Side-chain substitutions in a minibinder against a Nocardia DUF397 protein

The target, a DUF397 domain-containing protein from Nocardia: MTPTIRPRWTISSHSGGNGGECVEVDLVSDPVRIRDTKFQRNPRNKGKAQPQIAVPANLWPEVCNLAVSMVSRQVSDALSVTIHPDGSATFSGRQATLFYTPAEMDAFAKGVVDGEFDLS

The starting minibinder, 69 residues long: QAATFQEAFAANRRAFQELIRRFREENPGDALSPQEYAYLFRKLRPGPSSDREILEEFYRLRRLARRAQ

This is the structural model for those sequences.
């Protein structure tokens, strides 16, 4: 038995040179986890745990679809995606709300289309 | 219903990859804005696609938008 399964945080290959501002996704776990690397840069978050949103694996394709199509939706009782007019987005989960800039969302969407965020 | 949605998502993604491949062949080095990318994704339909018709309408709209700027 090889219990070496650990979270693996994937970012889009389309992300810019600012490596600290990305959509990060753990595709190995079920549920899938999303987190925001910008959280620790806000001084108001000093000492707070990095928030994550859990996305059940069966809903992950829908979340990806909404990101690529730039469409807002309440995906479940516990999960919504809001796409703002400038292309930024808010992901709201049961335990966290995450905000992503237009550039982060664009890079994420292109990574989705390239298959970089497919589940194994 | 959920199984149908997942099938439609997979078909849309594959069809979109093909549409983007054709766009890139016709427009080497050209970049799509996020809004243009999303537009093309939303225009896809399951089943046999008319990529030519989708791209021709996109090029018309793109030309109009650039003239308005």
């Amino acid at each position: 038995m090889t219990p070496t399964i650990r979270p693996r945080w994937t970012i889009s290959s389309h992300s810019g040179g600012n490596g600290g501002e990305c959509v990060e996704v753990d595709l190995v776990s079920d549920p899938v986890r999303i987190r925001d690397t910008k959280f620790q840069r806000n001084p108001r978050n000093k000492g707070k745990a990095q928030p994550q949103i859990a996305v059940p694996a069966n809903l992950w394709p829908e979340v990806c679809n909404l990101a690529v199509s730039m469409v807002s939706r309440q995906v479940s009782d516990a999960l919504s995606v809001t796409i703002h007019p400038d292309g930024s987005a808010t992901f709201s989960g049961r335990q966290a709300t995450l905000f992503y800039t237009p550039a982060e969302m664009d890079a994420f969407a292109k990574g989705v289309v390239d298959g970089e965020f497919d589940l194994s | 219903q959920a199984a149908t949605f997942q099938e439609a998502f997979a078909a849309n993604r594959r069809a979109f990859q093909e549409l983007i491949r054709r766009f890139r062949e016709e427009n080497p080095g050209d970049a799509l804005s996020p809004q243009e990318y999303a537009y093309l994704f939303r225009k896809l339909r399951p089943g046999p696609s008319s990529d030519r018709e989708i791209l021709e309408e996109f090029y018309r709209l793109r030309r109009l938008a650039r003239r308005a700027q």

The site is mostly helical and comes from two stretches of the target. One runs from Ala57 to Arg73 and includes Pro61, Cys64, Asn65, Val68, Ser69 and the loop residue Met70. The other, from Met105 to Asp118, mixes nonpolar Ala109, Val112 and Val113 with charged Asp106, Lys110, Asp114 and Asp118. All structures and effects here are computed, and none is confirmed by experiment.

On the binder's first helix, Phe9 rests against target Pro61, Cys64 and Asn65, Arg13 forms a salt bridge with target Asp118, and Phe16 and Gln17 meet target Val113. On its second helix, Pro34 touches target Asp106, Tyr37 lies against target Lys110 and Val113, and Ala38, Phe41 and Arg42 gather around target Ser69. Each mutant is compared with the parent sequence, meaning the best design so far.

With glutamate in place of binder Arg42, computed binding goes down sharply. Arginine lies against target Ser69 and hydrogen-bonds to its backbone. Glutamate reverses the charge and cannot donate such a bond, which may explain the loss, but the mutant cannot be placed reliably on the target, so its contacts are unknown. Arg42 stays.

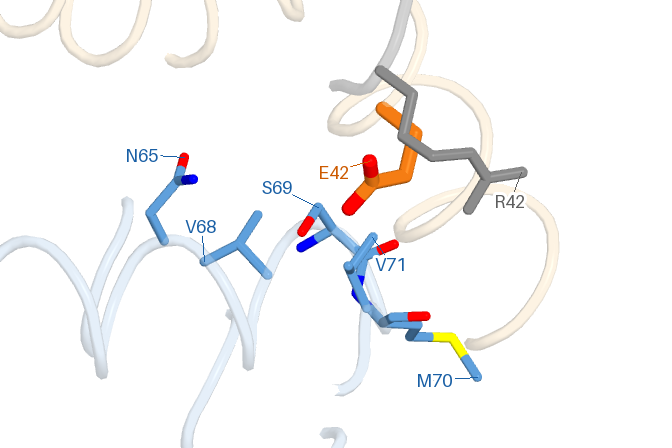
Glutamate (orange) in place of binder Arg42 (gray), overlaid on the parent's pose, with target Asn65, Val68, Ser69, Met70 and Val71 (blue). These views use one predicted model apiece and draw its polar contacts as dashes; the text counts only contacts that most of the models share.

Histidine in place of binder Phe9 ranks about level with the parent sequence. The smaller, more polar ring still touches target Pro61 but gives up Cys64 and Asn65, suggesting that the broader packing of phenylalanine adds little. The substitution is not kept.

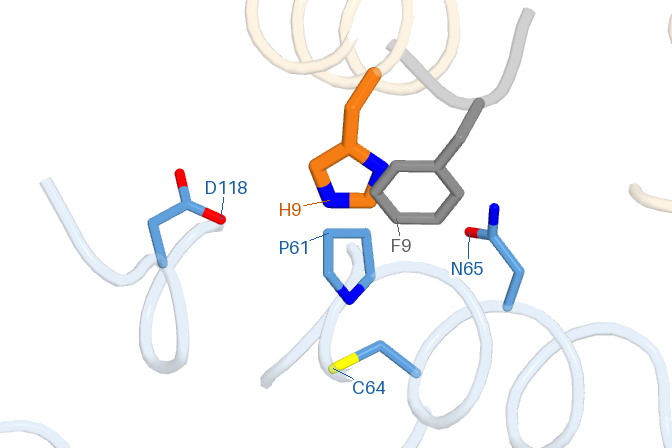
Histidine in place of binder Phe9, with target Pro61, Cys64, Asn65 and Asp118.

The next mutant has arginine in place of binder Gln17 and histidine in place of Pro34, and the predicted effect is strongly positive. Glutamine hydrogen-bonds to the backbone of target Val113. The longer, positive arginine bonds to the backbones of both Val112 and Val113, leans on Val113 and forms a salt bridge with target Asp118.

At binder position 34, proline touches only target Asp106. Histidine fits among target Met70, Met105, Asp106 and Ala109 and hydrogen-bonds to the Ala67 backbone. Its own backbone, which has the amide hydrogen that proline lacks, bonds to Asp106. Elsewhere, binder Gln6 gains target Asn58 and Pro61. Either substitution could account for the gain, and both pass into the new parent sequence.

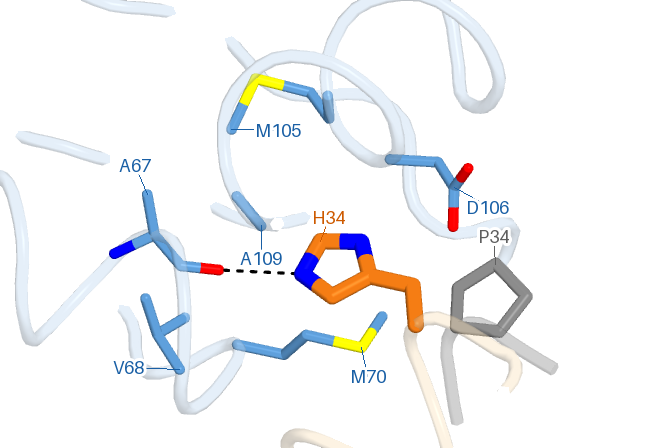
Histidine in place of binder Pro34, with target Ala67, Met70, Met105, Asp106 and Ala109.

Valine in place of binder Leu32 ranks far worse. This loop residue bonds to target Lys110 through its backbone before and after, so its own contact does not explain the result. Binder Phe9, Arg13 and Arg17 lose hydrogen bonds to the target, hinting that leucine helps position the first helix in a way the shorter, beta-branched valine cannot. Leucine is retained.

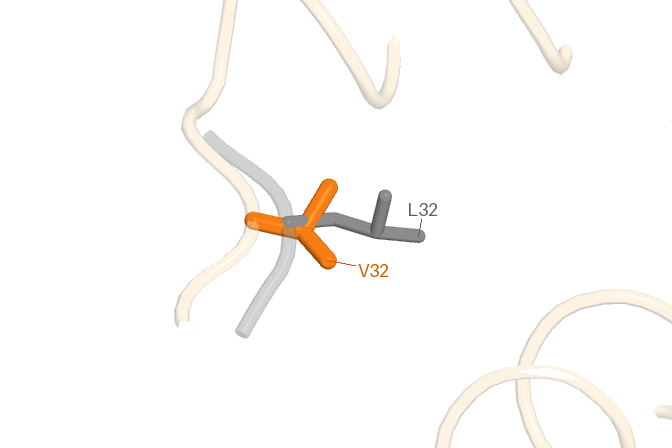
Valine in place of binder Leu32, with no target residue near enough to draw.

Tyrosine in place of binder His34 leaves computed binding essentially unchanged. It keeps the bond to the target's Ala67 backbone and the same packing partners, adds Gly87, and loses the backbone bond to Asp106. Either ring with a hydrogen-bonding group seems to suit this spot, and the parent sequence keeps histidine.

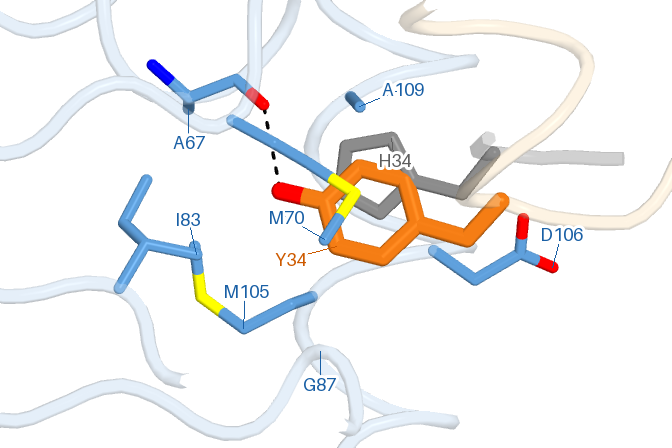
Tyrosine in place of binder His34, with target Ala67, Met70, Gly87, Met105, Asp106 and Ala109.

For tyrosine in place of binder Phe9, the predicted effect is negative. The added hydroxyl hydrogen-bonds to target Arg73, but packing against Pro61 and the backbone bond to Asn65 disappear. Binder Arg13 also loses its bonds to target Pro61 and Asn65. The new bond apparently comes at the price of a poorer fit along the helix, and the mutant is dropped.

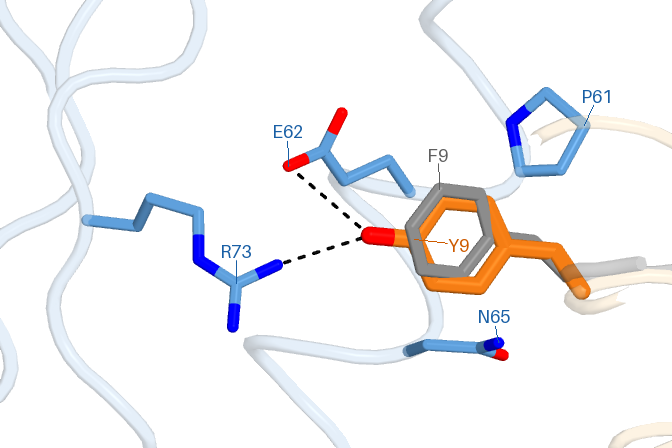
Tyrosine in place of binder Phe9, with target Pro61, Glu62, Asn65 and Arg73.

A mutant with histidine in place of binder Asn12 and tyrosine in place of Phe41 ranks much like its parent. Asn12 only grazes target Asn65, and histidine finds no lasting partner. Tyr41 stays against target Val68 and Ser69 while trading packing for a hydrogen bond at Asn65. The two changes may each be neutral or may cancel, and neither is carried forward.

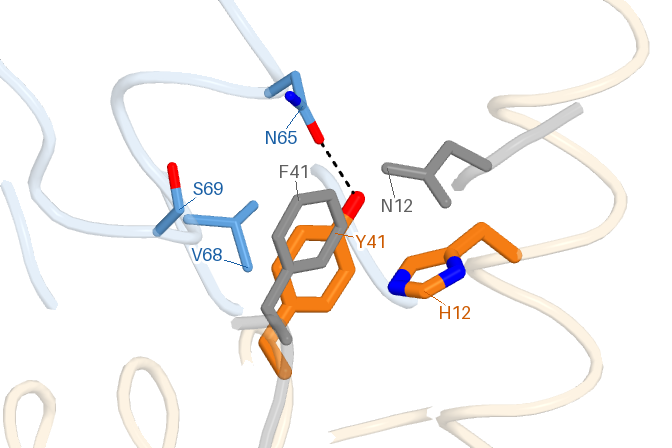
Tyrosine in place of binder Phe41 and histidine in place of Asn12, with target Asn65, Val68 and Ser69.

Asparagine in place of binder Arg13 sends computed binding far down. In the current parent, arginine hydrogen-bonds to target Asn65 and the Pro61 backbone. Asparagine keeps only the Asn65 bond, and binder Phe9 and Leu32 lose their backbone bonds to the target. A short polar side chain probably leaves too much of this space empty. The parent sequence stands.

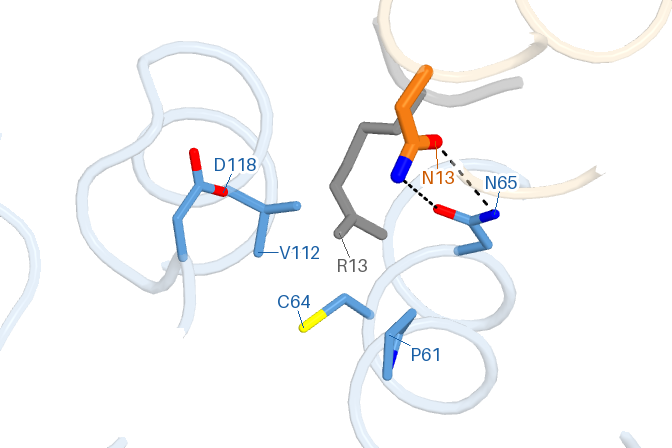
Asparagine in place of binder Arg13, with target Pro61, Cys64, Asn65, Val112 and Asp118.

Tryptophan in place of binder Arg13 has a strongly negative predicted effect. The indole lies against target Asn65, Val68 and Val112, but arginine's hydrogen bonds are gone and binder Gln6 comes away from target Asn58 and Pro61. The rigid ring may be too bulky to let the helix settle, and it is not adopted.

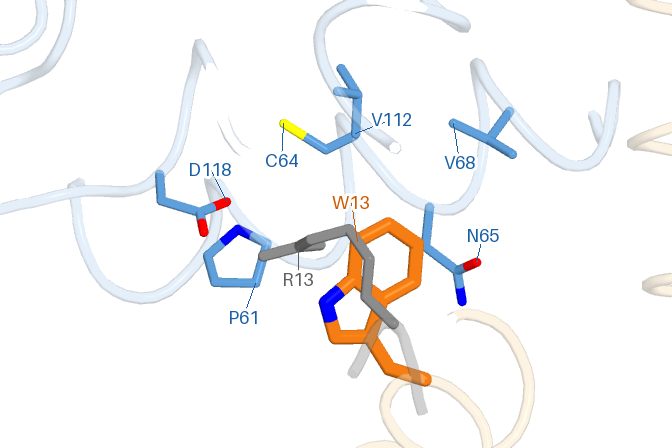
Tryptophan in place of binder Arg13, with target Pro61, Cys64, Asn65, Val68 and Val112.

With asparagine in place of binder Arg42, the mutant ranks worse. Arginine by now bonds to the backbones of target Ser69 and Met70, whereas asparagine scarcely reaches Ser69. Taken with the glutamate result, this suggests that the position needs a long hydrogen-bond donor. Arginine remains.

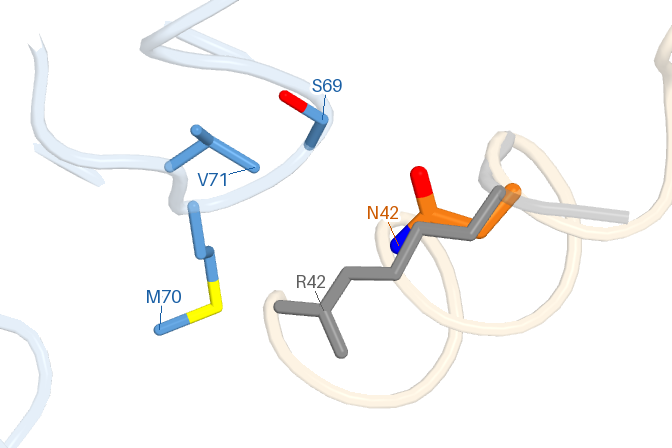
Asparagine in place of binder Arg42, with target Ser69, Met70 and Val71.

With methionine in place of binder Arg13, computed binding goes up. The hydrogen bonds to target Pro61 and Asn65 give way to packing against Cys64, Val112 and Val113, while binder Asn12 picks up a bond to target Asn65. A slim, flexible, nonpolar chain plausibly fills a patch for which asparagine is too short and polar and tryptophan too large. This mutant becomes the parent sequence.

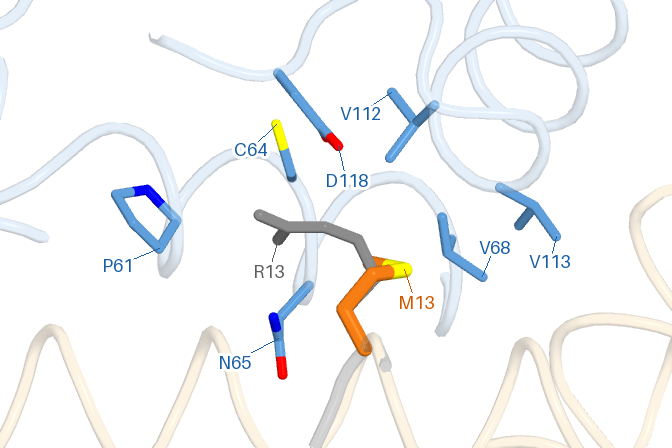
Methionine in place of binder Arg13, with target Pro61, Cys64, Asn65, Val112 and Val113.

Lysine in place of binder Pro48 has a roughly neutral predicted effect. Neither residue makes lasting contact with the target from this loop, which fits the result, although binder Met13 gains contact with target Val68. Proline stays.

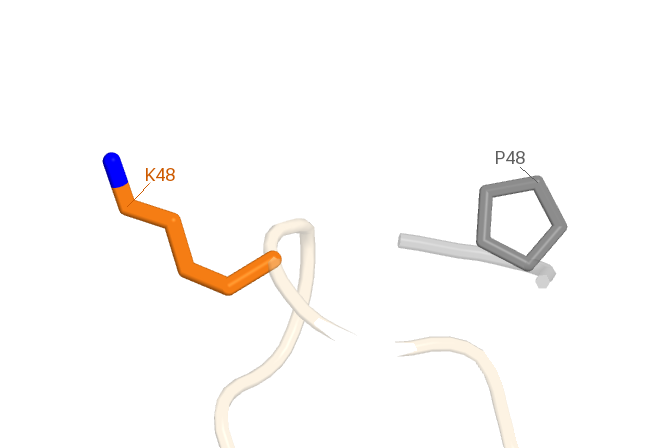
Lysine in place of binder Pro48, with the parent overlaid on the new pose and no target residue near enough to draw.

Lysine in place of binder Phe9 ranks about the same as the parent. It preserves the packing against target Pro61, Glu62 and Asn65, presumably through its hydrocarbon stem, and the backbone bond to Asn65. Its positive charge sits near target Arg73 with no evident net cost. A ring seems dispensable here, though Phe9 is kept.

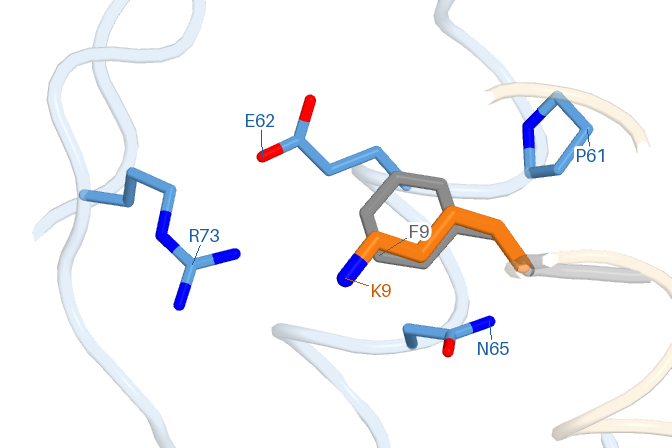
Lysine in place of binder Phe9, with target Pro61, Glu62, Asn65 and Arg73.

With arginine in place of binder Gln35, computed binding holds steady. Both side chains rest on target Met70, and arginine adds a hydrogen bond to the target's Pro85 backbone. That bond may do little more than replace one with water. The parent sequence is unchanged.

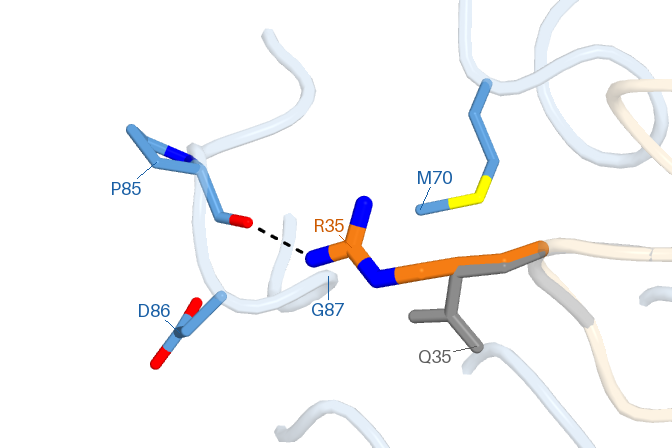
Arginine in place of binder Gln35, with target Met70, Pro85, Asp86 and Gly87.

Alanine in place of binder Leu32 has a large negative predicted effect. The backbone bond to target Lys110 survives, but binder Gln6 leaves target Asn58 and Pro61, and binder Asn12 loses its bond to target Asn65. As with valine, a smaller side chain costs contacts on the first helix, so leucine's size may support the binder's shape. Leu32 stays.

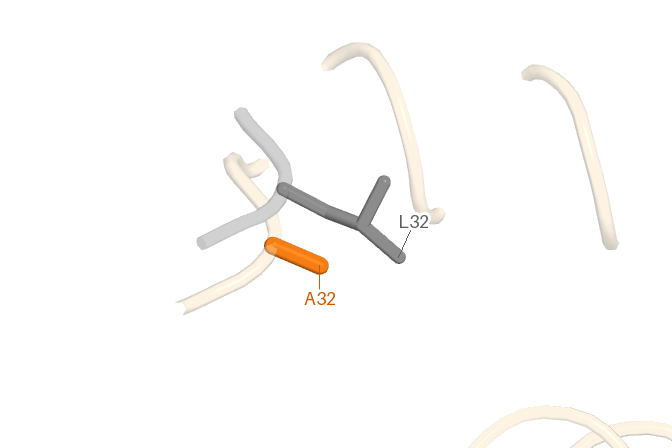
Alanine in place of binder Leu32, with no target residue near enough to draw.

Tryptophan in place of binder Met13, together with asparagine in place of His34, ranks far worse. The parent's methionine covers target Cys64, Val112 and Val113, and its histidine sits among target Met70, Met105, Asp106 and Ala109. The mutant's placement is too uncertain to read new contacts. Crowding at position 13 and loss of the ring at 34 could both contribute, and neither substitution is kept.

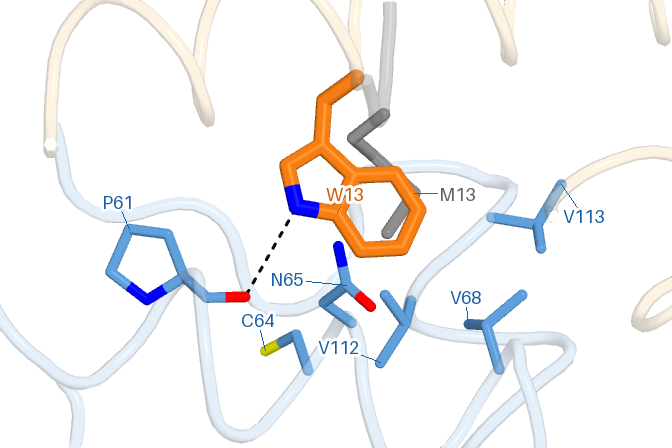
Tryptophan in place of binder Met13, with target Cys64, Asn65, Val68, Val112 and Val113.

With histidine in place of binder Gln6 and asparagine in place of Leu32, computed binding goes down steeply. Histidine loses glutamine's hold on target Asn58 and Pro61, while Asn32 keeps the backbone bond to target Lys110. Binder Phe9 and Asn12 lose their bonds to target Asn65. The result resembles the other Leu32 mutants, but the share due to His6 is unknown. Both substitutions are dropped.

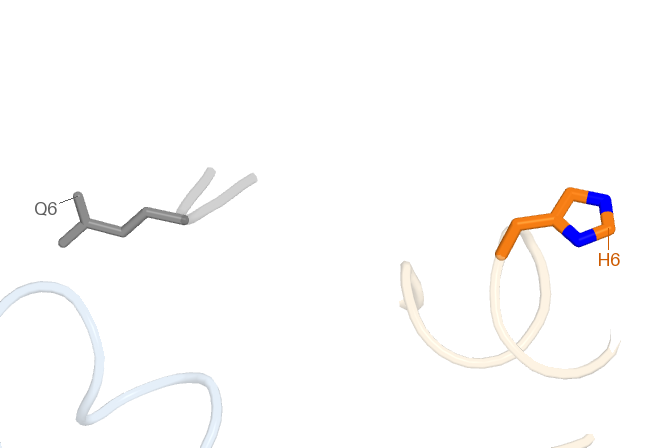
Histidine in place of binder Gln6, with the parent overlaid on the new pose and no target residue near enough to draw.

For phenylalanine in place of binder Tyr37 and leucine in place of Ala38, the predicted effect is strongly negative. The ring, now without its hydroxyl, keeps target Lys110 and Val113 but exchanges Val68 for Ala109. Leucine touches target Ser69 and Met70, as alanine does, while the first helix loses packing against target Pro61 and Cys64. Extra bulk at position 38 may shift the binder, though the missing hydroxyl could also matter. The parent sequence stands.

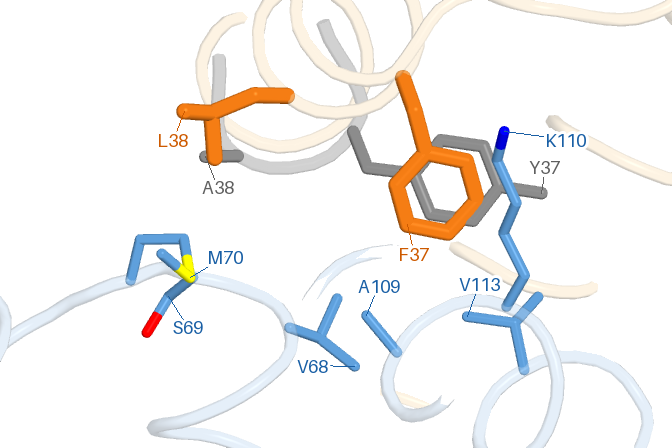
Phenylalanine in place of binder Tyr37 and leucine in place of Ala38, with target Val68, Ser69, Met70, Ala109, Lys110 and Val113.

A mutant with methionine in place of binder Phe9 and histidine in place of Tyr37 ranks about level. Methionine reproduces the contacts with target Pro61, Glu62 and Asn65. Histidine keeps target Lys110 but loses Val68 and Val113, and binder Leu32 loses its backbone bond to Lys110. The contacts do not explain why these losses cost so little. Neither substitution is adopted.

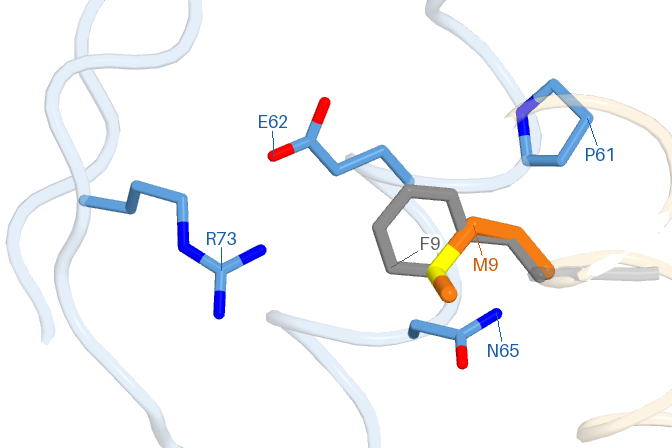
Methionine in place of binder Phe9, with target Pro61, Glu62, Asn65 and Arg73.

The best design overall has methionine in place of Arg13, arginine in place of Gln17 and histidine in place of Pro34. It ranks far better than the starting binder, and its interface is predicted with confidence.

Its sequence: QAATFQEAFAANMRAFRELIRRFREENPGDALSHQEYAYLFRKLRPGPSSDREILEEFYRLRRLARRAQ

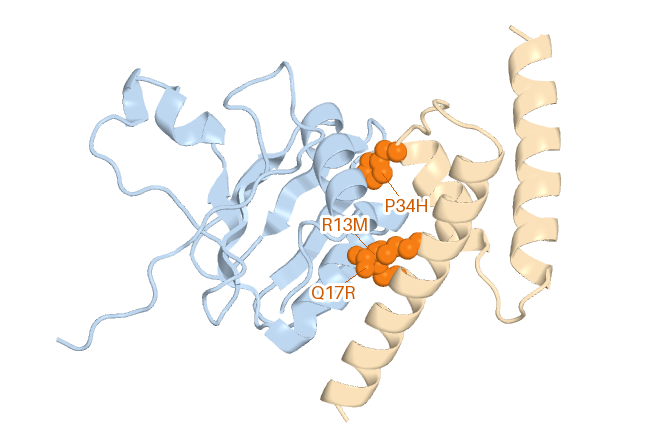
The final complex, with the target pale blue, the binder pale orange and the side chains that differ from the start as orange spheres.

Against this target, the predictions favor two helices that combine nonpolar packing with hydrogen bonds to the target's backbone. On the first, they favor a flexible nonpolar side chain such as Met13 against target Cys64, Val112 and Val113, and a long positive one such as Arg17 reaching target Asp118. Binder Phe16 and Ile20 also cover target Val113, and binder Arg24 pairs with target Asp114, though these positions are untested.

On the second helix, the predictions favor a hydrogen-bonding ring, histidine or tyrosine, at position 34, bearing in mind that the gains at 17 and 34 are seen only together. They also favor a long donor, Arg42, at the backbone of target Ser69 and Met70. Between these, binder Tyr37 and Phe41 lay aromatic rings against target Val68, with small Ala38 alongside. In the preceding loop, Leu32 is preferred even though only its backbone meets the target.

Binder positions 9, 35 and 48 show some latitude. The predictions argue against tyrosine at 9, asparagine or tryptophan at 13, smaller residues at 32, short or acidic residues at 42, and phenylalanine at 37 combined with leucine at 38.